User: The target is a dehydratase from Chloroflexota: MWRTTKRPREALAKCSSRRARRSIRTRTARSWRFRPAPAFATRRHMMAVKWSEVSEGMQIPELKKNCSTQQLVLWAAGSGDFYQIHYDKDFAVGTGLPGLIVHGALKNAFLGQLVHDWIGNNGRIKKYGCSYRGMDYPNEDIICKGVVTRKYEEGGEKLVDLEVWTENPQGKKTTPGSATVRIDS
The starting design is an 89-residue minibinder: MRRRRAEEFIEAVREAVAEGPEDPEELIDELEEEYGADEVAEQLEVLMEAHRAKHGALNMTLDQFLEPLLFSPERFMESLLEAVRAELN

Predicted starting complex, target first:
Amino acid sequence: MWRTTKRPREALAKCSSRRARRSIRTRTARSWRFRPAPAFATRRHMMAVKWSEVSEGMQIPELKKNCSTQQLVLWAAGSGDFYQIHYDKDFAVGTGLPGLIVHGALKNAFLGQLVHDWIGNNGRIKKYGCSYRGMDYPNEDIICKGVVTRKYEEGGEKLVDLEVWTENPQGKKTTPGSATVRIDS
Amino acid sequence: MRRRRAEEFIEAVREAVAEGPEDPEELIDELEEEYGADEVAEQLEVLMEAHRAKHGALNMTLDQFLEPLLFSPERFMESLLEAVRAELN
């Protein structure tokens, strides 16, 4: 379902987005729901960020991804997204694309991992999402980045808003987004 | 009639993409402002139908189709036009 609402910040919550259909809140299933990847459950414990360490404008640690074509096939099978532009090169080229492209939903999952790696077990993602502004390709780096935009307390919770995004190797923001997290301690 | 409307919609999208929008949401909002949300949704479904018929796309939802359309390289848009011309009356 495609939406007519303009939404700089709230819209970024819907990758899904778009189209995707309407909305958020409440809405929905916002068209993209956070679903932790198995990698989030791999027991690699990082030192979780502490509330006192958070400041507005700080950059969170980067996450670098590089998807093989086999990984795109695995994502297709796991997600059910079998649109052939992601795993059948002859199809993708036949439709006019320069080759295979990485699923937008997979990049959304990378941004979820970026934020999860930062907060660790000391918090929870309240919401996050992204928009698709450019294509990324297998065997090319996808650099996930984030910056704290707001640190606040509301309703007894310690909250942080972030801008998050992916960059291609040329520095283009291919998948801009946002997140809100609760930090426990 | 379906073909002509779809061709006109493709041309509107091509013209808007040629202006170099930085935000795919702006592109879609402008199309909806000009044509209405219902017409845009209808024409996207017509494009998906033609695309499926020409290329045999499996399990393609509207959201999945929108991804390349939002950043439509010129060849992808031309391929859509060819599909519309070949598959619709």
């Amino acid at each position: 379902m495609w939406r007519t609402t303009k939404r700089p910040r709230e819209a970024l919550a819907k990758c899904s987005s778009r189209r995707a259909r309407r909305s958020i809140r409440t809405r929905t299933a916002r068209s993209w729901r956070f679903r932790p990847a198995p990698a989030f459950a791999t027991r690699r414990h990082m030192m979780a960020v502490k509330w006192s360490e958070v400041s507005e404008g700080m950059q969170i640690p980067e996450l670098k991804k590089n998807c093989s074509t086999q990984q795109l096939v695995l994502w297709a099978a796991g997600s059910g997204d079998f649109y052939q532009i992601h795993y059948d090169k002859d199809f993708a080229v036949g439709t006019g694309l320069p080759g295979l492209i990485v699923h937008g939903a997979l990049k959304n999952a990378f941004l979820g991992q970026l934020v999860h790696d930062w907060i660790g077990n000391n918090g929870r993602i309240k919401k996050y999402g992204c928009s698709y502004r450019g294509m990324d390709y297998p065997n090319e780096d996808i650099i996930c980045k984030g910056v704290v935009t707001r640190k606040y307390e509301e309703g007894g919770e310690k909250l942080v808003d972030l801008e998050v995004w992916t960059e291609n190797p040329q520095g283009k923001k291919t998948t801009p987004g946002s997140a809100t997290v609760r930090i426990d301690s | 009639m379906r073909r002509r409307r779809a061709e006109e919609f493709i041309e509107a999208v091509r013209e808007a993409v040629a202006e170099g929008p930085e935000d795919p949401e702006e592109l879609i909002d402008e199309l909806e402002e000009e044509y209405g949300a219902d017409e845009v949704a209808e024409q996207l479904e017509v494009l998906m139908e033609a695309h499926r018929a020409k290329h045999g796309a499996l399990n393609m939802t509207l959201d999945q189709f929108l991804e390349p359309l939002l950043f439509s390289p010129e060849r992808f848009m031309e391929s859509l036009l060819e599909a519309v011309r070949a598959e619709l009356n």
Where do they meet?

Expert: The binder's third helix and following loop lie against target Y83, Q84, F91 and T95. Its fourth and fifth helices reach target loops around L97 and Y132 to G134. All structures and outcomes here are computed, with no experimental confirmation.

User: With that design as the template, what's the likely effect of H51F+F71S?

Expert: Likely a large loss in binding, with no reliable pose. Binder H51 hydrogen-bonds to target Y83, which phenylalanine cannot do, and serine removes the ring resting against target Y132, R133 and G134. Either mutation could be responsible.

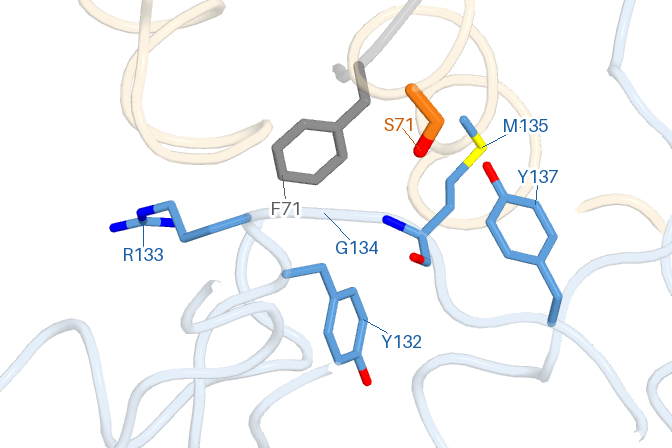
F71S near target Y132, R133 and G134, with the old side chain gray, the new one orange and target residues blue. In every panel, a dashed line is a polar contact in that particular model; the description keeps to bonds found in a majority of the models.

User: Suppose D29N+E67L were introduced. What would happen to binding?

Expert: It would probably weaken, and the pose becomes uncertain. Binder D29 has no stable contact, while E67 hydrogen-bonds to the backbone of target G104. Leucine cannot make that bond, a possible cause.

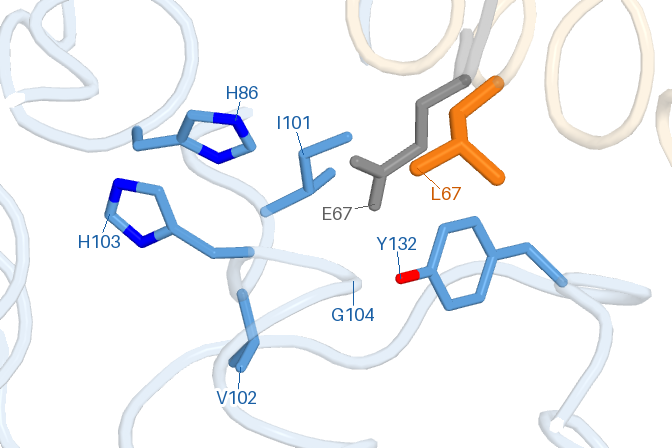
E67L near target H103, G104 and Y132.

User: In the model, does L58Y+E67D tighten or loosen the complex?

Expert: It loosens the modelled complex greatly, leaving no dependable pose. Binder L58 bonds to target Q84 through its backbone. Tyrosine may crowd that spot, or the shorter aspartate may fall short of target G104.

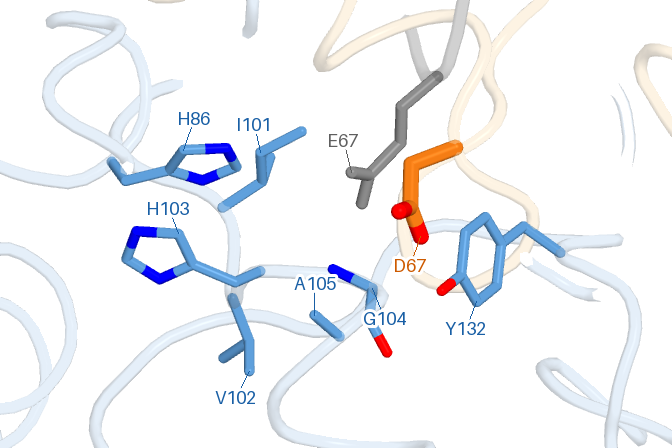
E67D near target H103, G104 and Y132.

User: Is predicted binding worse or better with Q64Y+F71Q+F76D?

Expert: Much worse, with no trustworthy placement. Binder Q64 touches target D81, F71 covers target Y132 to G134, and F76 lies against target T95 and L97. Making both phenylalanines polar plausibly costs hydrophobic contact, though the mutations aren't separable.

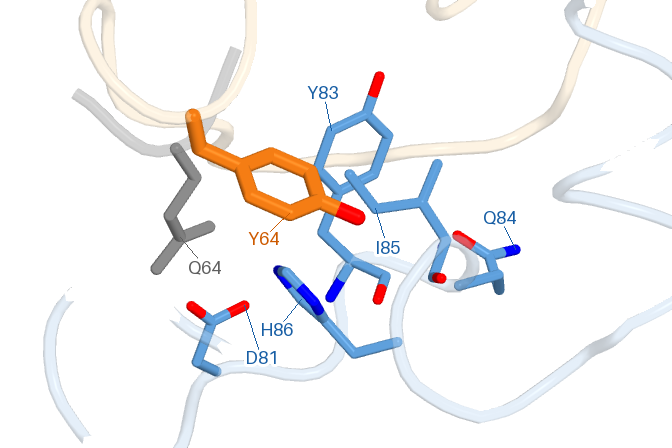
Q64Y near target D81, Y83 and H86.

User: Is E22M+L66A+F71Y neutral for binding?

Expert: No, it's predicted to be highly detrimental, and the pose is unresolved. Binder E22 only grazes target R133, and L66 has no lasting target contact. The added hydroxyl at 71 may fit poorly, or alanine at 66 may undermine the binder's own packing.

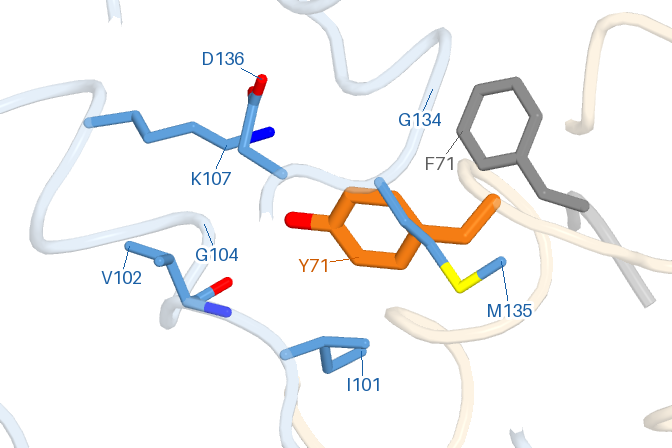
F71Y near target G104, G134 and M135.

User: What's the likely effect of L58N?

Expert: Likely a large gain in binding. The pose shifts, and binder N58 keeps the backbone bond to target Q84, nestles against target F82 and Q84, and hydrogen-bonds to the target's F82 backbone and Y87. A compact amide seems to suit these exposed polar groups. This mutant becomes the template.

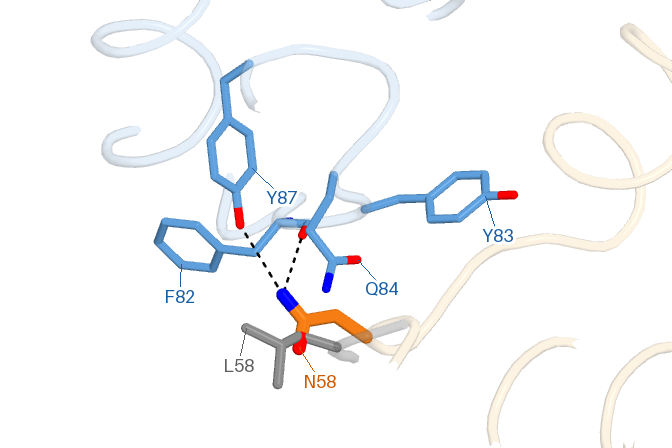
L58N near target F82, Q84 and Y87.

User: Suppose E67L were introduced alone. What would happen?

Expert: Binding would probably weaken sharply, with no reliable pose. In this template binder E67 leans against target Y132. Leucine could in principle do likewise, so that contact doesn't explain the loss; glutamate's polarity or reach may matter.

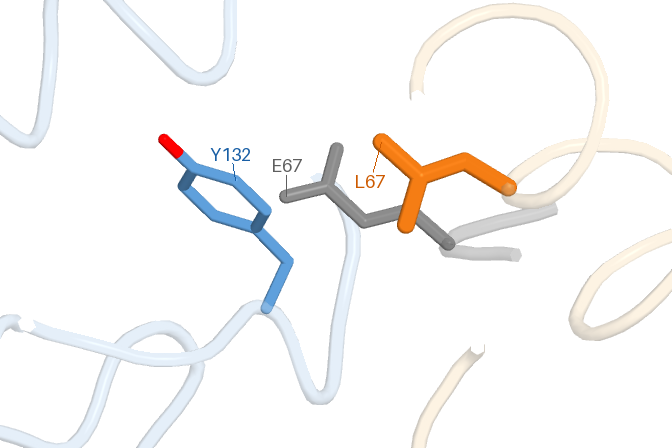
E67L near target Y132.

User: In the model, does I28L+M60P+Q64E tighten or loosen the complex?

Expert: It tightens the modelled complex. Binder position 28 stays off the target, while P60 keeps methionine's contact with target Y83 and may stiffen the loop. Binder E64 still touches target Y83 and bonds to H86, but trades a hydrogen bond with target D81 for a nearby like charge.

The pose shifts, bringing binder P24 against target Y132 and letting binder S72 bond to the target's G96 backbone. No single mutation can be credited, and all three enter the template.

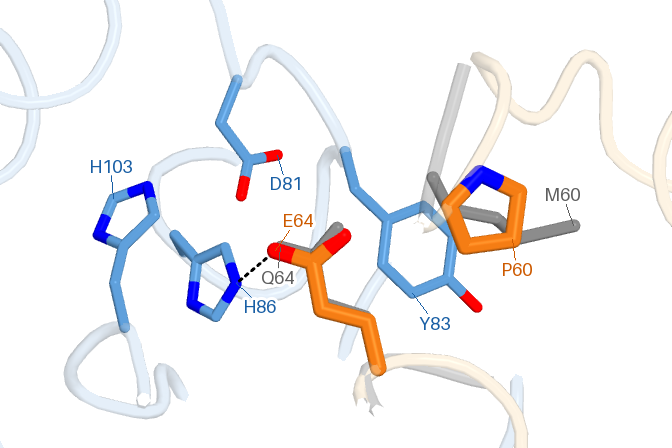
Q64E and M60P near target D81, Y83 and H86.

User: Is predicted binding worse or better with E30N+E39R?

Expert: Worse. Binder position 30 has no stable contact either way, and 39 loses only a glancing touch on target W2. The effect looks indirect: as the pose shifts, binder E26 loses its salt bridge to target R133, and binder E67 leaves target Y132.

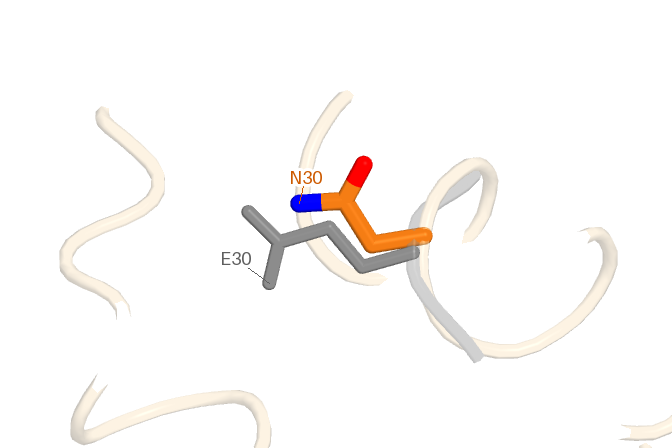
E30N, with no target residue close enough to draw.

User: Is H51V neutral for binding?

Expert: No, it's predicted to be very damaging, leaving the pose uncertain. Binder H51 hydrogen-bonds to target Y83 and sits against Y83 and T95. Valine offers neither a ring nor a polar group, suggesting that histidine anchors this patch.

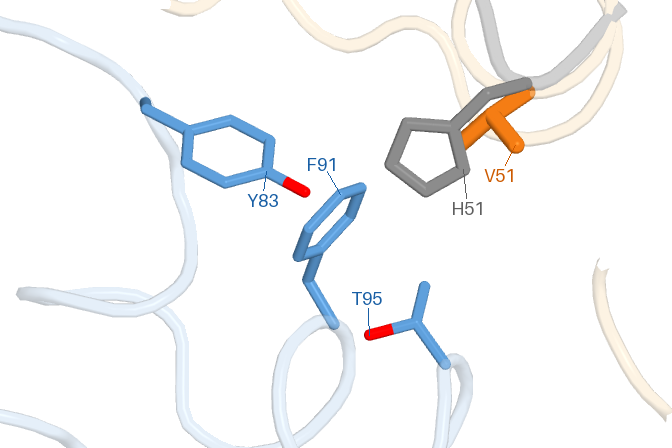
H51V near target Y83, F91 and T95.

User: What's the likely effect of E15S+E22K+E34L?

Expert: Likely a large loss in binding. Binder positions 15 and 34 make no lasting contact, but E22 forms a salt bridge with target R133 in this template. Lysine only brushes target Y132 and R133, and the shifted pose pulls binder P24 and D63 off Y132. Charge reversal is a plausible cause, though it isn't isolated.

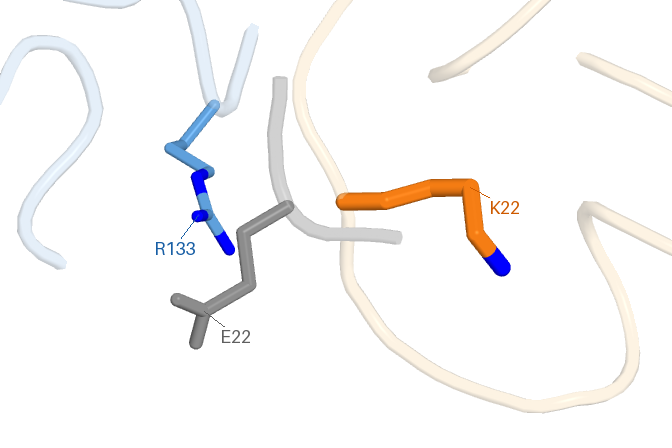
E22K near target R133.

User: Suppose D63E were introduced. What would happen?

Expert: Binding would probably weaken greatly. Binder residue 63 still touches target Y132, but the pose moves. Binder E67 gains target M135, while binder D23, P24 and E26 lose target S131, Y132 and R133, respectively. With the charge unchanged, the extra length appears to displace these neighbors.

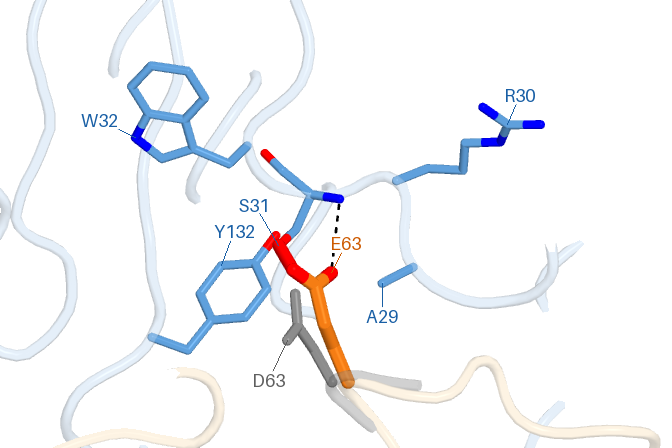
D63E near target S31, W32 and Y132.

User: In the model, does P21E+F71G tighten or loosen the complex?

Expert: It loosens the modelled complex greatly, and the binder takes a different pose. Binder position 21 has no stable contact before or after. F71 spans target Y132 to M135, and glycine keeps none of that. Losing the ring is the likelier cause, although removing proline could also alter its loop.

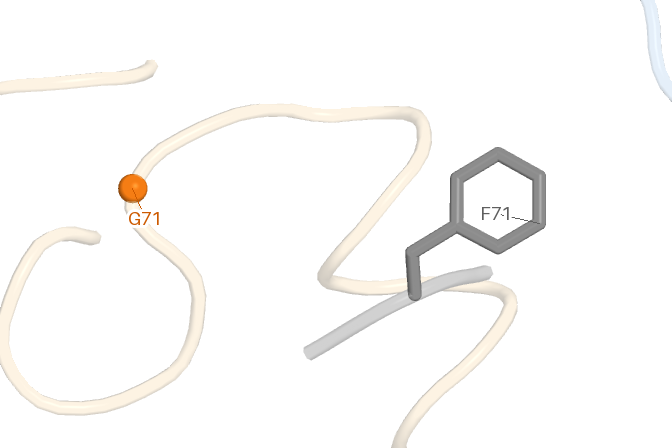
F71G, with no target residue close enough to draw.

User: Is predicted binding worse or better with N58M?

Expert: Neither; it's about the same, so the template keeps N58. In a shifted pose, methionine still lies against target F82 and Q84 and keeps the backbone bond to Q84, but loses the bonds to F82 and Y87. Those bonds therefore look dispensable here. Fitting against F82 and Q84, as leucine did not, may matter more.

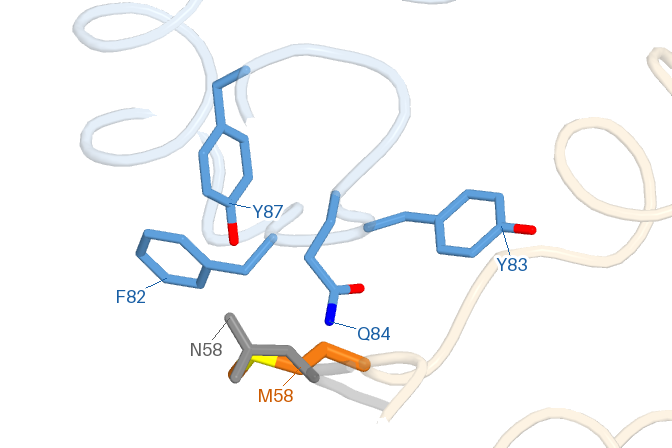
N58M near target F82, Q84 and Y87.

User: Is N59P+S72F neutral for binding?

Expert: No, it's predicted to be beneficial. Binder position 59 only skims target Y83 either way. Position 72 exchanges its bond to the target's G96 backbone for contact with target L97, P98 and M135, a nonpolar patch suited to phenylalanine.

As the pose shifts, binder P68 gains target M135, while binder P24 and F71 leave target Y132. The new ring may drive the gain, but proline could contribute. Both join the template.

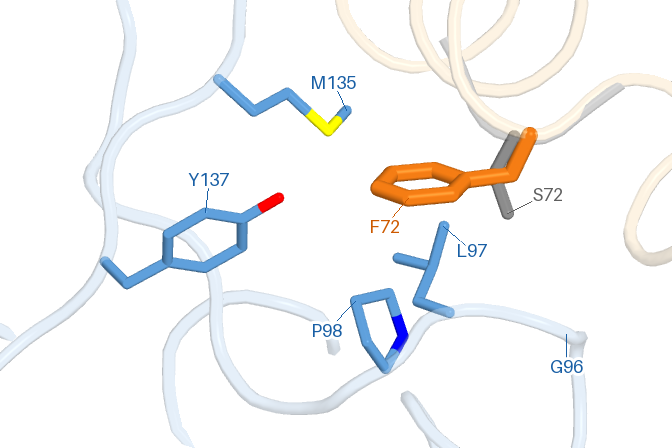
S72F near target L97, P98 and M135.

User: What's the likely effect of P59S+R75D?

Expert: Likely a loss in binding. Binder S59 drops proline's faint touch on target Y83, while D75 still meets target G96, as arginine did. The pose shifts, separating binder H55 from target F91 and binder P68 from target L97 and M135. A looser loop or the reversed charge could be responsible.

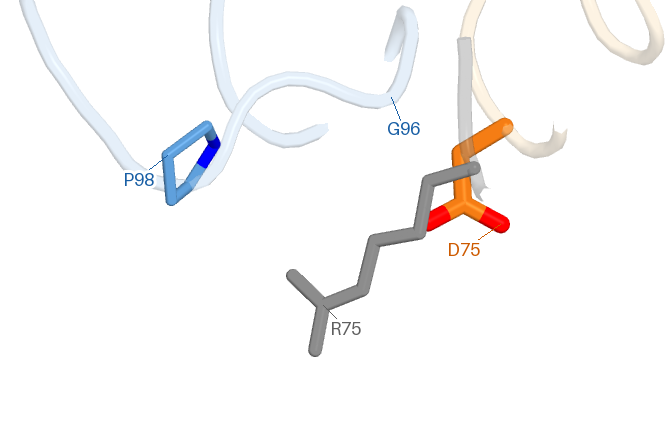
R75D near target G96 and P98.

User: Which design is best overall?

Expert: The template carrying I28L+L58N+N59P+M60P+Q64E+S72F. It has a confidently modelled interface and is predicted to bind far better than the start.
Its sequence is: MRRRRAEEFIEAVREAVAEGPEDPEELLDELEEEYGADEVAEQLEVLMEAHRAKHGANPPTLDEFLEPLLFFPERFMESLLEAVRAELN

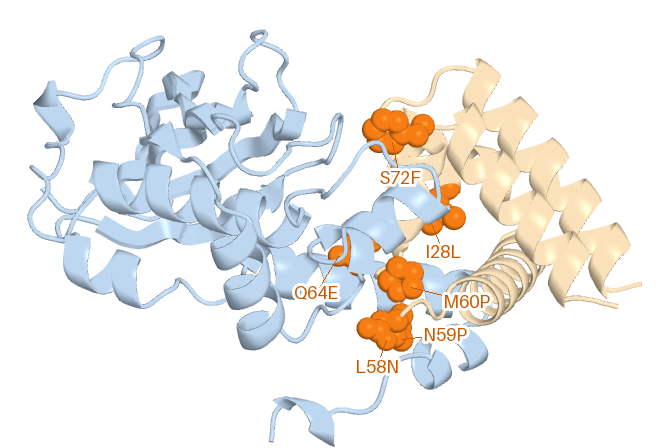
The final complex, with the target pale blue, the binder pale orange and side chains that differ from the start as orange spheres.

User: What does this target want from a binder?

Expert: The predictions favor histidine at binder 51 against target Y83 and T95, and asparagine or methionine at 58 against target F82 and Q84. They favor phenylalanine at 71 over target R133 to M135 and at 72 against target L97, P98 and M135, along with prolines at 59 and 60, though these were only changed in combination.

Acidic residues carry much of the remaining interface. Binder E22, D23 and E26 pair with target R133, binder D29 with target R21 and R25, and binder E32 with R21. Binder D63 and E67 lie against target Y132.

The predictions argue against valine at 51, leucine at 67 and lengthening D63 to glutamate. Less directly, they discourage replacing F71 or putting a positive charge near target R133.